Biochemist: A lone tryptophan sits among the arginines and nonpolar side chains of this site, on a MarR family transcriptional regulator from Sphingomonadales.

The target sequence is: MTDSLGFLIGDLARLMRRRFDERAREIGVTRPQWRALLNLSRQEGLKQTELAERMEVEPITLCRMVDRLEASGLVERRPDPADRRARRLFLTEDARPIIARLRAVADDLADELARHLSPGEQTQLTALTRKLHESLSAAAEARRGEEKGDVVNG

The starting minibinder, 80 residues long, is: GEPSDKEIERERRREFRKTWRKLRKKLRALQKAHKADPGDEEIALAIRNTKEAMKELLRSYRNPMGGLLIFVLVWPLPLS

The two are predicted to dock like this:
Amino acid sequence: MTDSLGFLIGDLARLMRRRFDERAREIGVTRPQWRALLNLSRQEGLKQTELAERMEVEPITLCRMVDRLEASGLVERRPDPADRRARRLFLTEDARPIIARLRAVADDLADELARHLSPGEQTQLTALTRKLHESLSAAAEARRGEEKGDVVNG
Amino acid sequence: GEPSDKEIERERRREFRKTWRKLRKKLRALQKAHKADPGDEEIALAIRNTKEAMKELLRSYRNPMGGLLIFVLVWPLPLS
Repeated sequence: MTDSLGFLIGDLARLMRRRFDERAREIGVTRPQWRALLNLSRQEGLKQTELAERMEVEPITLCRMVDRLEASGLVERRPDPADRRARRLFLTEDARPIIARLRAVADDLADELARHLSPGEQTQLTALTRKLHESLSAAAEARRGEEKGDVVNG
Repeated sequence: GEPSDKEIERERRREFRKTWRKLRKKLRALQKAHKADPGDEEIALAIRNTKEAMKELLRSYRNPMGGLLIFVLVWPLPLS
């Protein structure tokens, strides 16, 4: 069994996403929906292509997801005044309570995780995570430089 | 050298205040521009996005585990 720090951090992220998805389903929000809604809540007015890129889905897959969100009254497409061929995505008023509910779910999960840690441990975790994030970000930038040279033919 | 818990909290608060001031300054500038051109939807959008960033910054400051969780949920790649 490999208990590397990188494995544990990655697996922890996976488990966090799974727990959040379980709670989101209880309020009727699917994983594609909460991924799209949370990204748009951080920055409304994203082009459809930008959202697809952030979510790492093919443009046609995102288009179907947005069609469903628009049909549900949660997202609307508006023309981009700077680029007539682009559509920009906005949250509707009906999306606001759903976004608030999703954030409450995230807060509840964060509190559940924090219960396993003393206040001192939470303080140290923040410091240690920052140190490791800086180290892993430097390594990842080196790998992205290599992958960017190798990966994209599309 | 490892910092004490008090030093860690002091630095965390300092970083929050720095980012908060930056966002407040941006918001004030956008609100001034909005007064001069109330029909500009790009300014209105920038105001909404800036206010949301400030809400998220405050939420993350008050609950660091919540900030980590939101980052994990929105970030599809392991590293940016």

How do they meet?

Structural biologist: That tryptophan, Trp34, lies against Leu73 in the binder's largely nonpolar third helix. The binder's second helix faces charged target residues, and its first reaches target Thr123 and Gln124. Every structure and binding verdict here comes from computation, not experiment.

Biochemist: Is it beneficial to mutate the binder's glutamate 42 to tyrosine, valine 74 to aspartate and leucine 77 to lysine?

Structural biologist: No, it is predicted to be detrimental. Tyr42 trades a salt bridge with target Arg88 for contact with target Pro81. Asp74 pairs with target Arg42 but leaves target Leu38, as does binder Leu73, while Lys77 only grazes the target. Lost packing may outweigh the new charge pair, though no mutation is isolated.

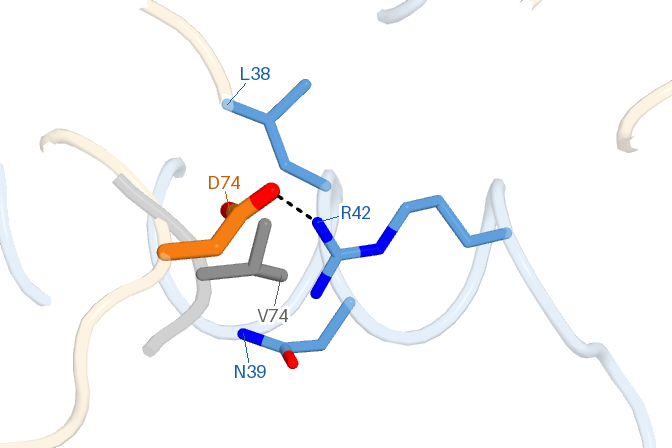
Valine 74 to aspartate, with the old side chain gray, the new one orange, and target Leu38, Asn39 and Arg42 blue. Dashes in these pictures mark polar contacts in a single prediction; the text goes by what most predictions agree on, which may be fewer bonds.

Biochemist: Do glutamate 42 to aspartate, leucine 45 to isoleucine and proline 76 to glutamine give the target a stronger partner?

Structural biologist: No, an equivalent one, as modelled. Asp42 loses the bridge to target Arg88, and Ile45 keeps target Phe90 but not Glu44. Gln76 leaves the target's Arg54 region and hydrogen-bonds to its Arg31 and Arg35. Gains and losses may cancel.

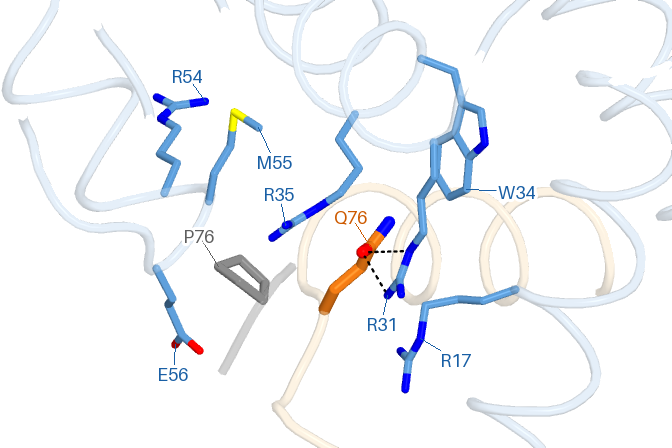
Proline 76 to glutamine, with target Arg31, Trp34, Arg35 and Arg54.

Biochemist: Do glutamate 42 to aspartate, glutamate 52 to lysine and valine 74 to methionine make a better binder?

Structural biologist: No, predicted binding is about the same. Asp42 holds target Arg88 here, and Met74 adds target Asn39. Lys52 bridges to the target's Glu44 instead of its Arg103, suggesting that either charge can find a partner there.

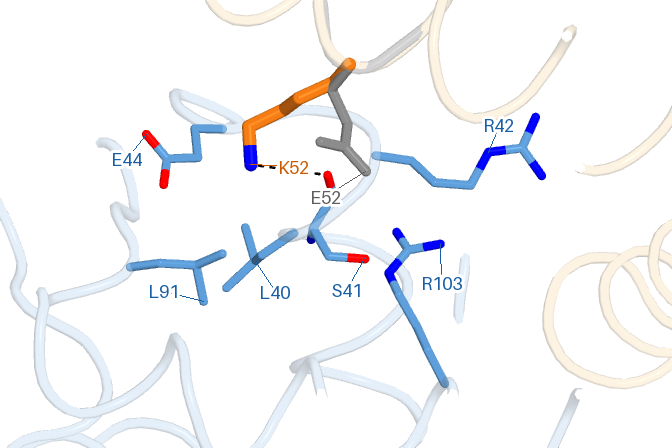
Glutamate 52 to lysine, with target Ser41, Arg42, Glu44 and Arg103.

Biochemist: How would you classify glutamate 42 to aspartate with glutamate 56 to lysine and asparagine 63 to tyrosine?

Structural biologist: Strongly affinity-reducing, by prediction. Beforehand, binder Glu56 pairs with target Arg103, and binder Asn63 skims target Ala110 and Asp111. Charge repulsion or added bulk could hurt, but the mutant cannot be placed reliably, so its contacts are unknown.

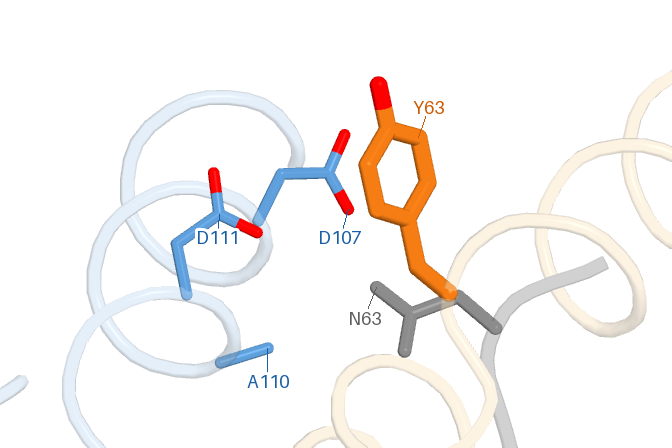
Asparagine 63 to tyrosine, with target Asp107, Ala110 and Asp111.

Biochemist: Where does leucine 45 to arginine stand against the best design so far?

Structural biologist: Behind it in predicted binding. Arg45 still lies against target Glu44 and Phe90, but brings positive charge near target Arg88, whose bridge with binder Glu42 disappears. Repulsion is a plausible cause.

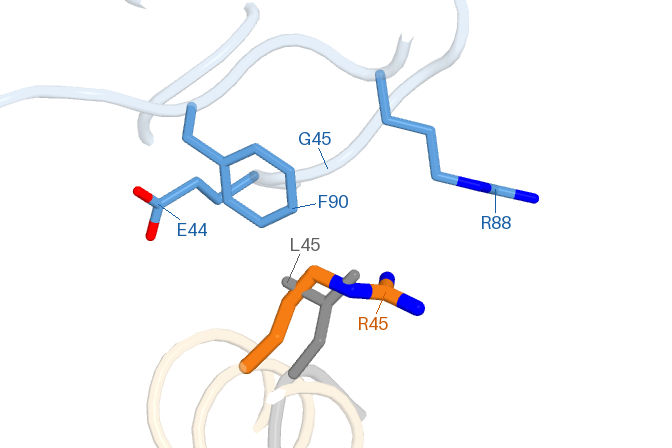
Leucine 45 to arginine, with target Glu44, Arg88 and Phe90.

Biochemist: Can lysine 55 to arginine be regarded as beneficial?

Structural biologist: No, it is computed to be inconsequential. Neither side chain makes lasting contact with the target, and binder Met65 slips off target Ala110 at no evident cost. The start remains the best design so far.

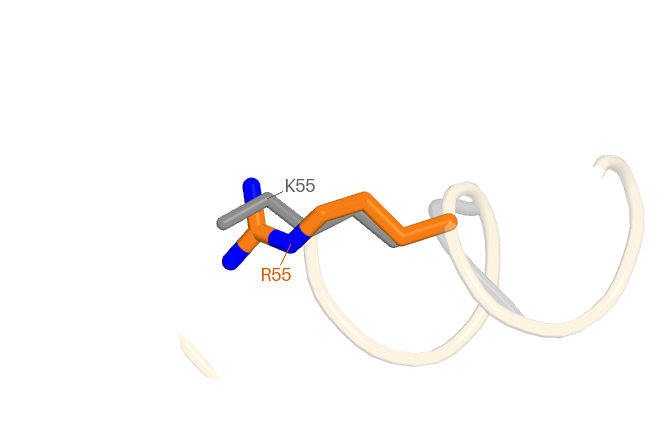
Lysine 55 to arginine, with no target residue near enough to draw.

Biochemist: Does the target get a stronger partner from aspartate 5 to leucine, lysine 55 to arginine and arginine 59 to tyrosine?

Structural biologist: Yes, a stronger one is predicted, and all three mutations carry forward. Leu5 replaces a hydrogen bond to target Gln124 with packing against it and target Gly120. Tyr59 hydrogen-bonds to target Asp107 in place of a salt bridge and removes a positive charge near target Arg103, although Arg55 now brings one close. Packing or altered electrostatics may help, but the credit cannot be divided.

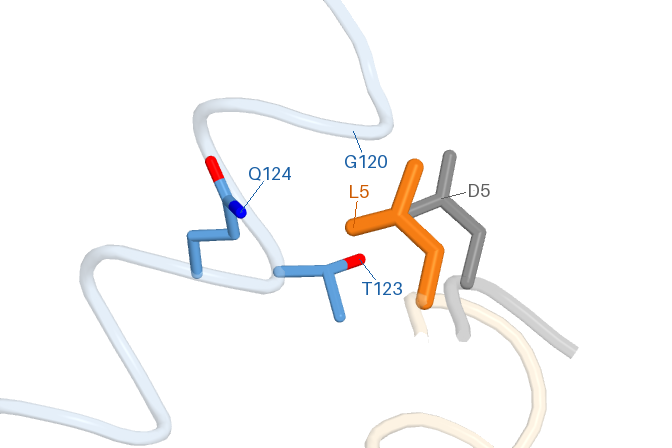
Aspartate 5 to leucine, with target Gly120, Thr123 and Gln124.

Biochemist: Is that design a better binder with glutamate 52 to isoleucine, leucine 69 to alanine and isoleucine 70 to valine?

Structural biologist: No, it is modelled as much the same. Ile52 keeps target Arg42 but loses the bridge to target Arg103. Ala69 hardly reaches the target's Ala106, Leu109 and Ala110, where leucine rests. Val70 settling against target Arg42, and binder Met65 regaining target Ala110, may compensate.

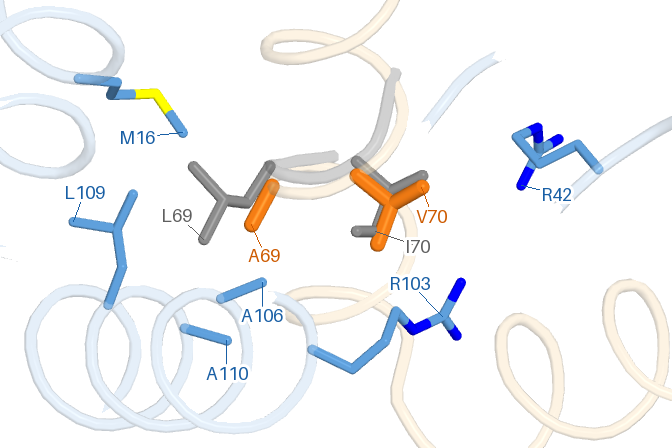
Leucine 69 to alanine and isoleucine 70 to valine, with target Arg42, Ala106, Leu109 and Ala110.

Biochemist: Classify the mutant with glutamate 52 to arginine, arginine 55 to proline and tyrosine 59 to phenylalanine.

Structural biologist: Affinity-reducing, in the prediction. Arg52 switches its bridge from target Arg103 to Glu44. Phe59 touches target Asp107 but lacks the hydrogen-bonding hydroxyl, and Pro55 puts a poor helix former inside the binder's second helix. Either of those could contribute.

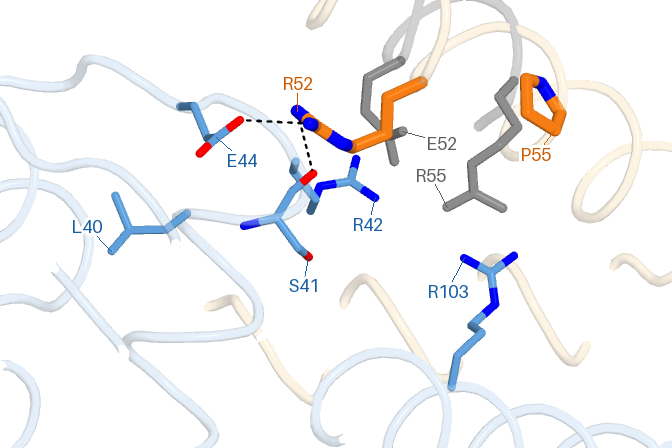
Glutamate 52 to arginine and arginine 55 to proline, with target Ser41, Glu44 and Arg103.

Biochemist: Where does leucine 68 to serine stand?

Structural biologist: Behind the best design so far, as computed. Leu68 rests on target Met16, whereas the small, polar serine merely brushes target Thr126. As the only mutation, it suggests that this nonpolar contact matters.

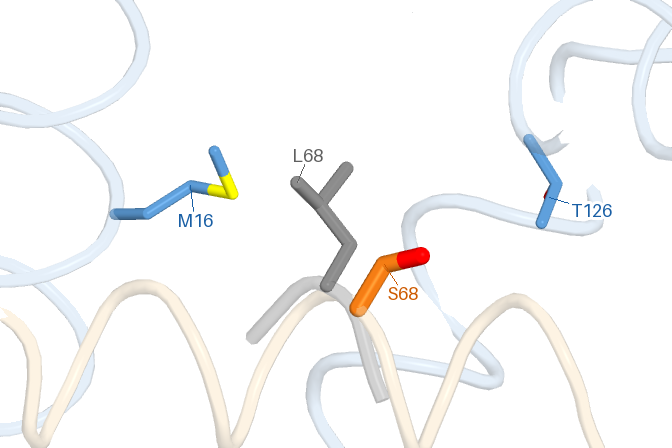
Leucine 68 to serine, with target Met16 and Thr126.

Biochemist: Is tryptophan 75 to glycine beneficial for engaging the target?

Structural biologist: Yes, it is predicted to be beneficial, and it is kept. The binder's tryptophan only grazes target Arg17. With glycine there, the backbone of binder Val74, Gly75 and Pro76 hydrogen-bonds to target Arg42. Val74 also gains target Asn39, though Leu73 leaves target Leu38 and Pro76 leaves target Glu56. Glycine's flexibility probably lets the loop turn its carbonyls toward Arg42.

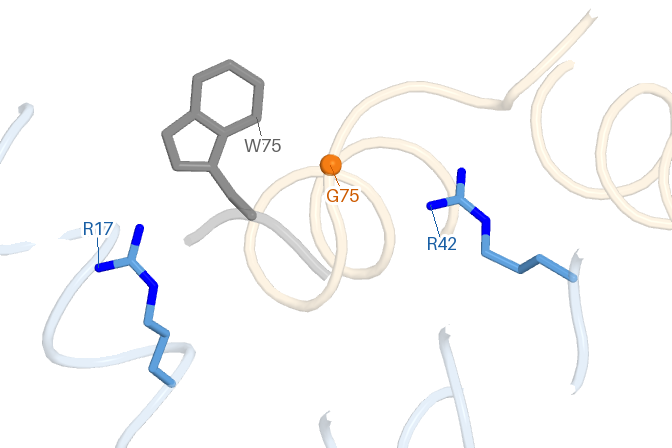
Tryptophan 75 to glycine, with target Arg17 and Arg42.

Biochemist: Does valine 74 to proline give the target a stronger partner?

Structural biologist: No, a far weaker one is expected. Pro74 makes a backbone hydrogen bond to target Asn39, but valine's packing on target Leu38, Asn39 and Arg42 goes, along with the backbone bonds from binder positions 74 to 76 to that arginine. The rigid ring probably redirects this stretch.

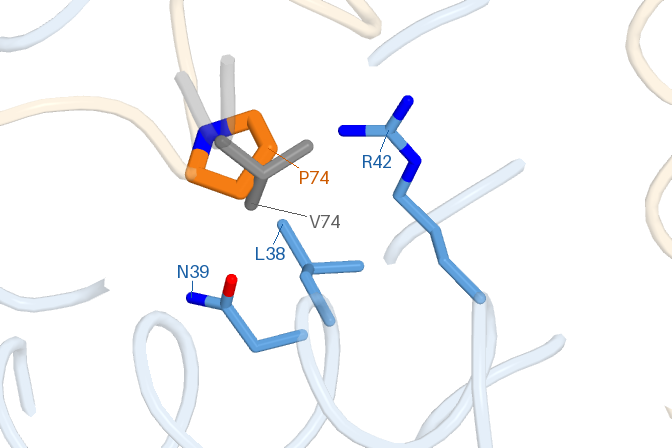
Valine 74 to proline, with target Leu38, Asn39 and Arg42.

Biochemist: Does leucine 77 to glutamine make a better binder?

Structural biologist: No, it is essentially no different in the model. Either residue in this loop only brushes target Arg42, so its polarity seems to matter little.

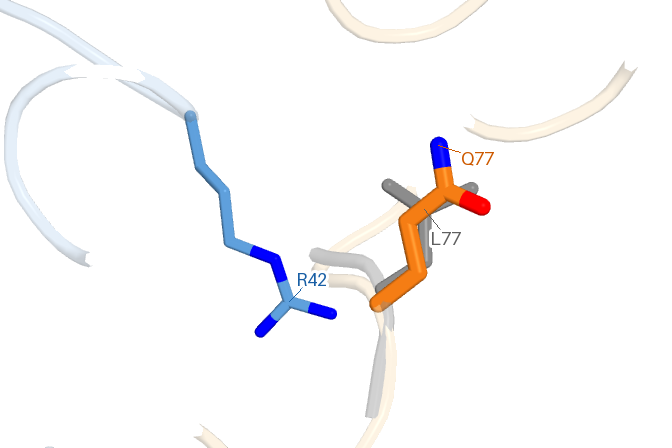
Leucine 77 to glutamine, with target Arg42.

Biochemist: How do you classify glutamate 42 to aspartate, methionine 65 to leucine and valine 74 to glutamate together?

Structural biologist: As affinity-reducing, by computation. Asp42 lets go of target Arg88. Leu65 keeps methionine's target partners, Leu113, Ala114, Leu117 and Gln122, while Glu74 gains a bridge to target Arg42 and loses target Asn39. As with aspartate there, the new charge pair brings no net gain, but the cause of the drop is unresolved.

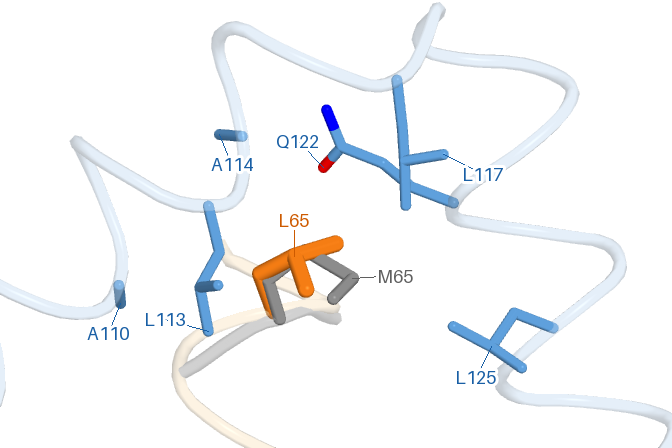
Methionine 65 to leucine, with target Leu113, Ala114, Leu117 and Gln122.

Biochemist: Where do glutamate 56 to aspartate, leucine 73 to alanine and valine 74 to methionine leave the binder?

Structural biologist: Far behind the best design so far in predicted binding. The shorter Asp56 loses the bridge that glutamate now makes to target Arg42. Ala73 keeps the target's Trp34 but loses its Arg17 and Phe20. Met74 retains most of valine's contacts and appears in an earlier neutral mutant, so the two shortened side chains are likelier causes.

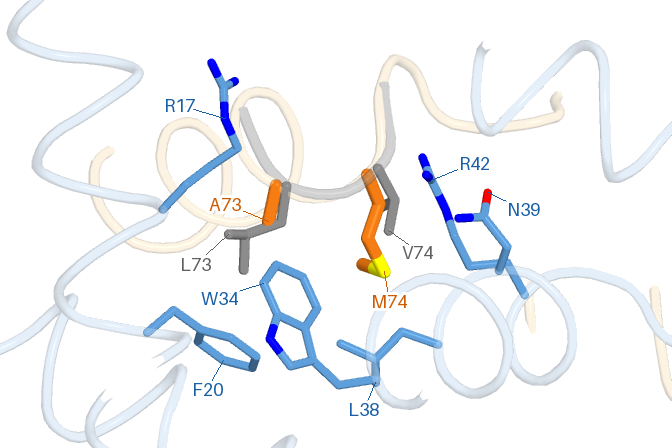
Valine 74 to methionine and leucine 73 to alanine, with target Arg17, Phe20, Trp34, Leu38 and Arg42.

Biochemist: Can glutamate 9 to histidine be called beneficial?

Structural biologist: No, it is predicted to be inconsequential. His9 still leans on target Thr123 without glutamate's hydrogen bond, which therefore seems dispensable.

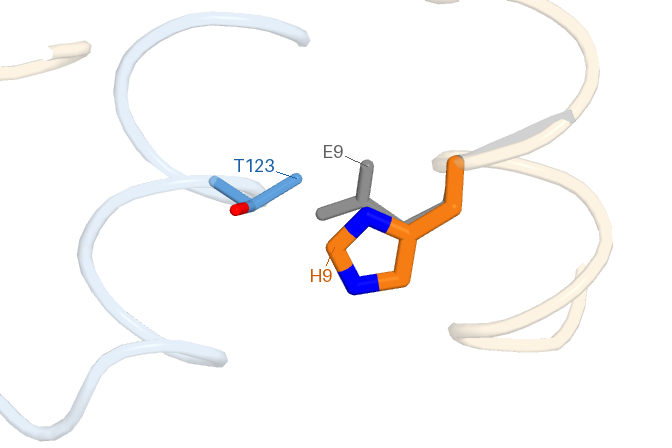
Glutamate 9 to histidine, with target Thr123.

Biochemist: Do arginine 55 to glutamate, proline 64 to alanine and leucine 69 to aspartate yield a stronger partner?

Structural biologist: No, a much weaker one by prediction, with no trustworthy bound arrangement. Beforehand, Arg55 lies near target Arg103, Pro64 hardly touches the target, and Leu69 sits on target Ala106 and Leu109. Since alanine at 69 is tolerated in another mutant, I suspect the charge against that nonpolar patch more than the lost bulk, though the other mutations may contribute.

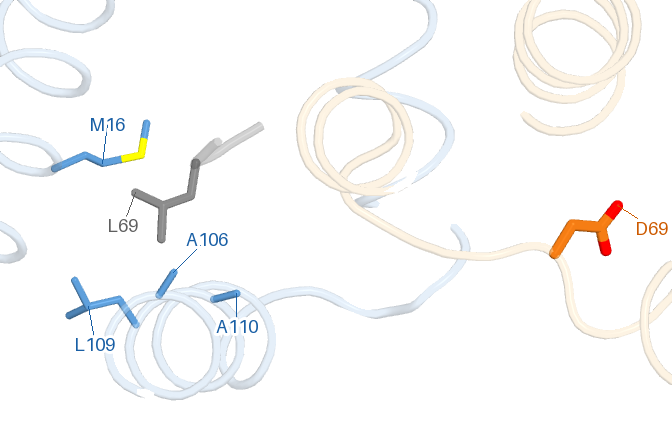
Leucine 69 to aspartate, laid onto the earlier design's pose, with target Met16, Ala106, Leu109 and Ala110.

Biochemist: Do arginine 62 to lysine, methionine 65 to leucine and proline 76 to glutamine make a better binder?

Structural biologist: No, a worse one, as modelled. Neither residue at 62 holds the target, and Leu65 keeps the same neighbours. However, binder positions 74 and 76 lose their backbone bonds to target Arg42, binder Val72 loses its bond to target Arg17, and binder Leu68 leaves target Met16. Gln76 may unsettle the loop now that glycine precedes it, or Leu65 may shift the helix.

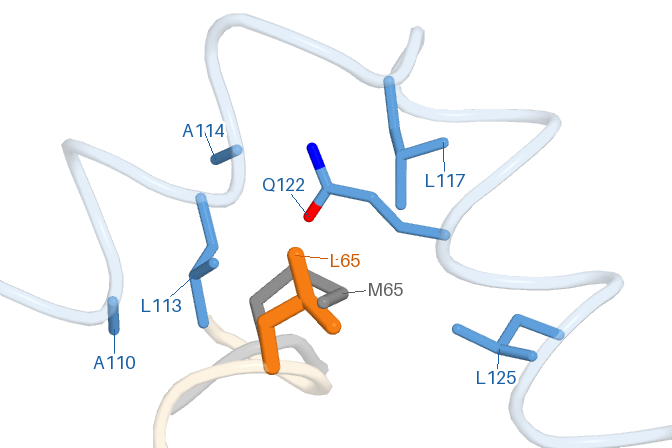
Methionine 65 to leucine, with target Ala110, Leu113, Leu117 and Leu125.

Biochemist: How would you classify leucine 5 to threonine?

Structural biologist: Neutral for predicted affinity. Thr5 keeps target Thr123 and exchanges packing on target Gly120 for a hydrogen bond to target Gln124, apparently an even trade.

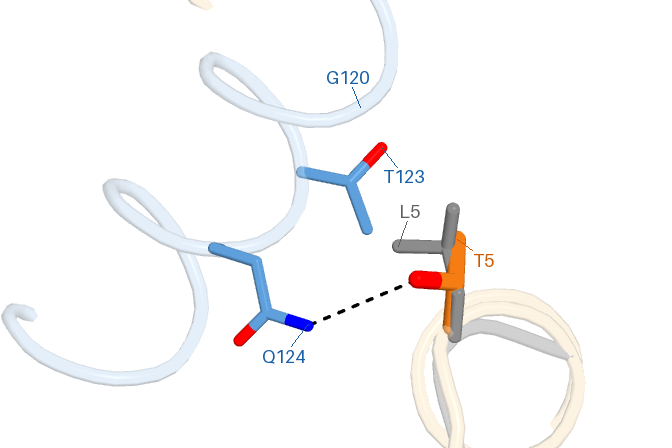
Leucine 5 to threonine, with target Gly120, Thr123 and Gln124.

Biochemist: Which design is best overall?

Structural biologist: The one combining aspartate 5 to leucine, lysine 55 to arginine, arginine 59 to tyrosine and tryptophan 75 to glycine. It is predicted to bind far better than the start, with a confidently modelled interface.

Its sequence is: GEPSLKEIERERRREFRKTWRKLRKKLRALQKAHKADPGDEEIALAIRNTKEAMRELLYSYRNPMGGLLIFVLVGPLPLS

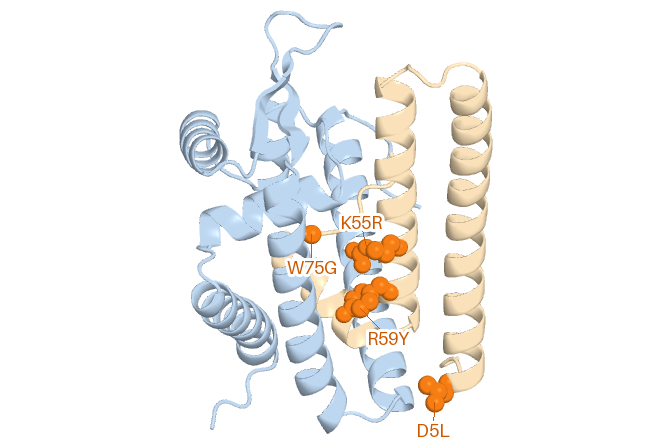
The whole final complex, with the target pale blue, the binder pale orange and side chains that differ from the start as orange spheres.

Biochemist: What does this target want from a binder?

Structural biologist: The predictions favor a nonpolar third helix: binder Met65 on target Leu113 and Leu117, Leu68 and Val72 on target Met16, Leu69 on target Ala106 and Leu109, Leu73 on target Phe20 and Trp34, and Val74 on target Leu38. Just beyond it they favor glycine at 75, with the surrounding backbone bonded to target Arg42.

Along the second helix they favor matched chemistry: binder Glu42 and Glu56 opposite target Arg88 and Arg42, uncharged Leu45 on target Phe90, and Tyr59 hydrogen-bonded to target Asp107. Binder positions 5, 9 and 77 each tolerate a substitution.

They disfavor arginine at 45, serine at 68 and especially proline at 74. Less certainly, because those mutations come in combinations, they also argue against proline at 55, acids at 69 or 74, trimming Leu73, and shortening Glu56 or reversing its charge.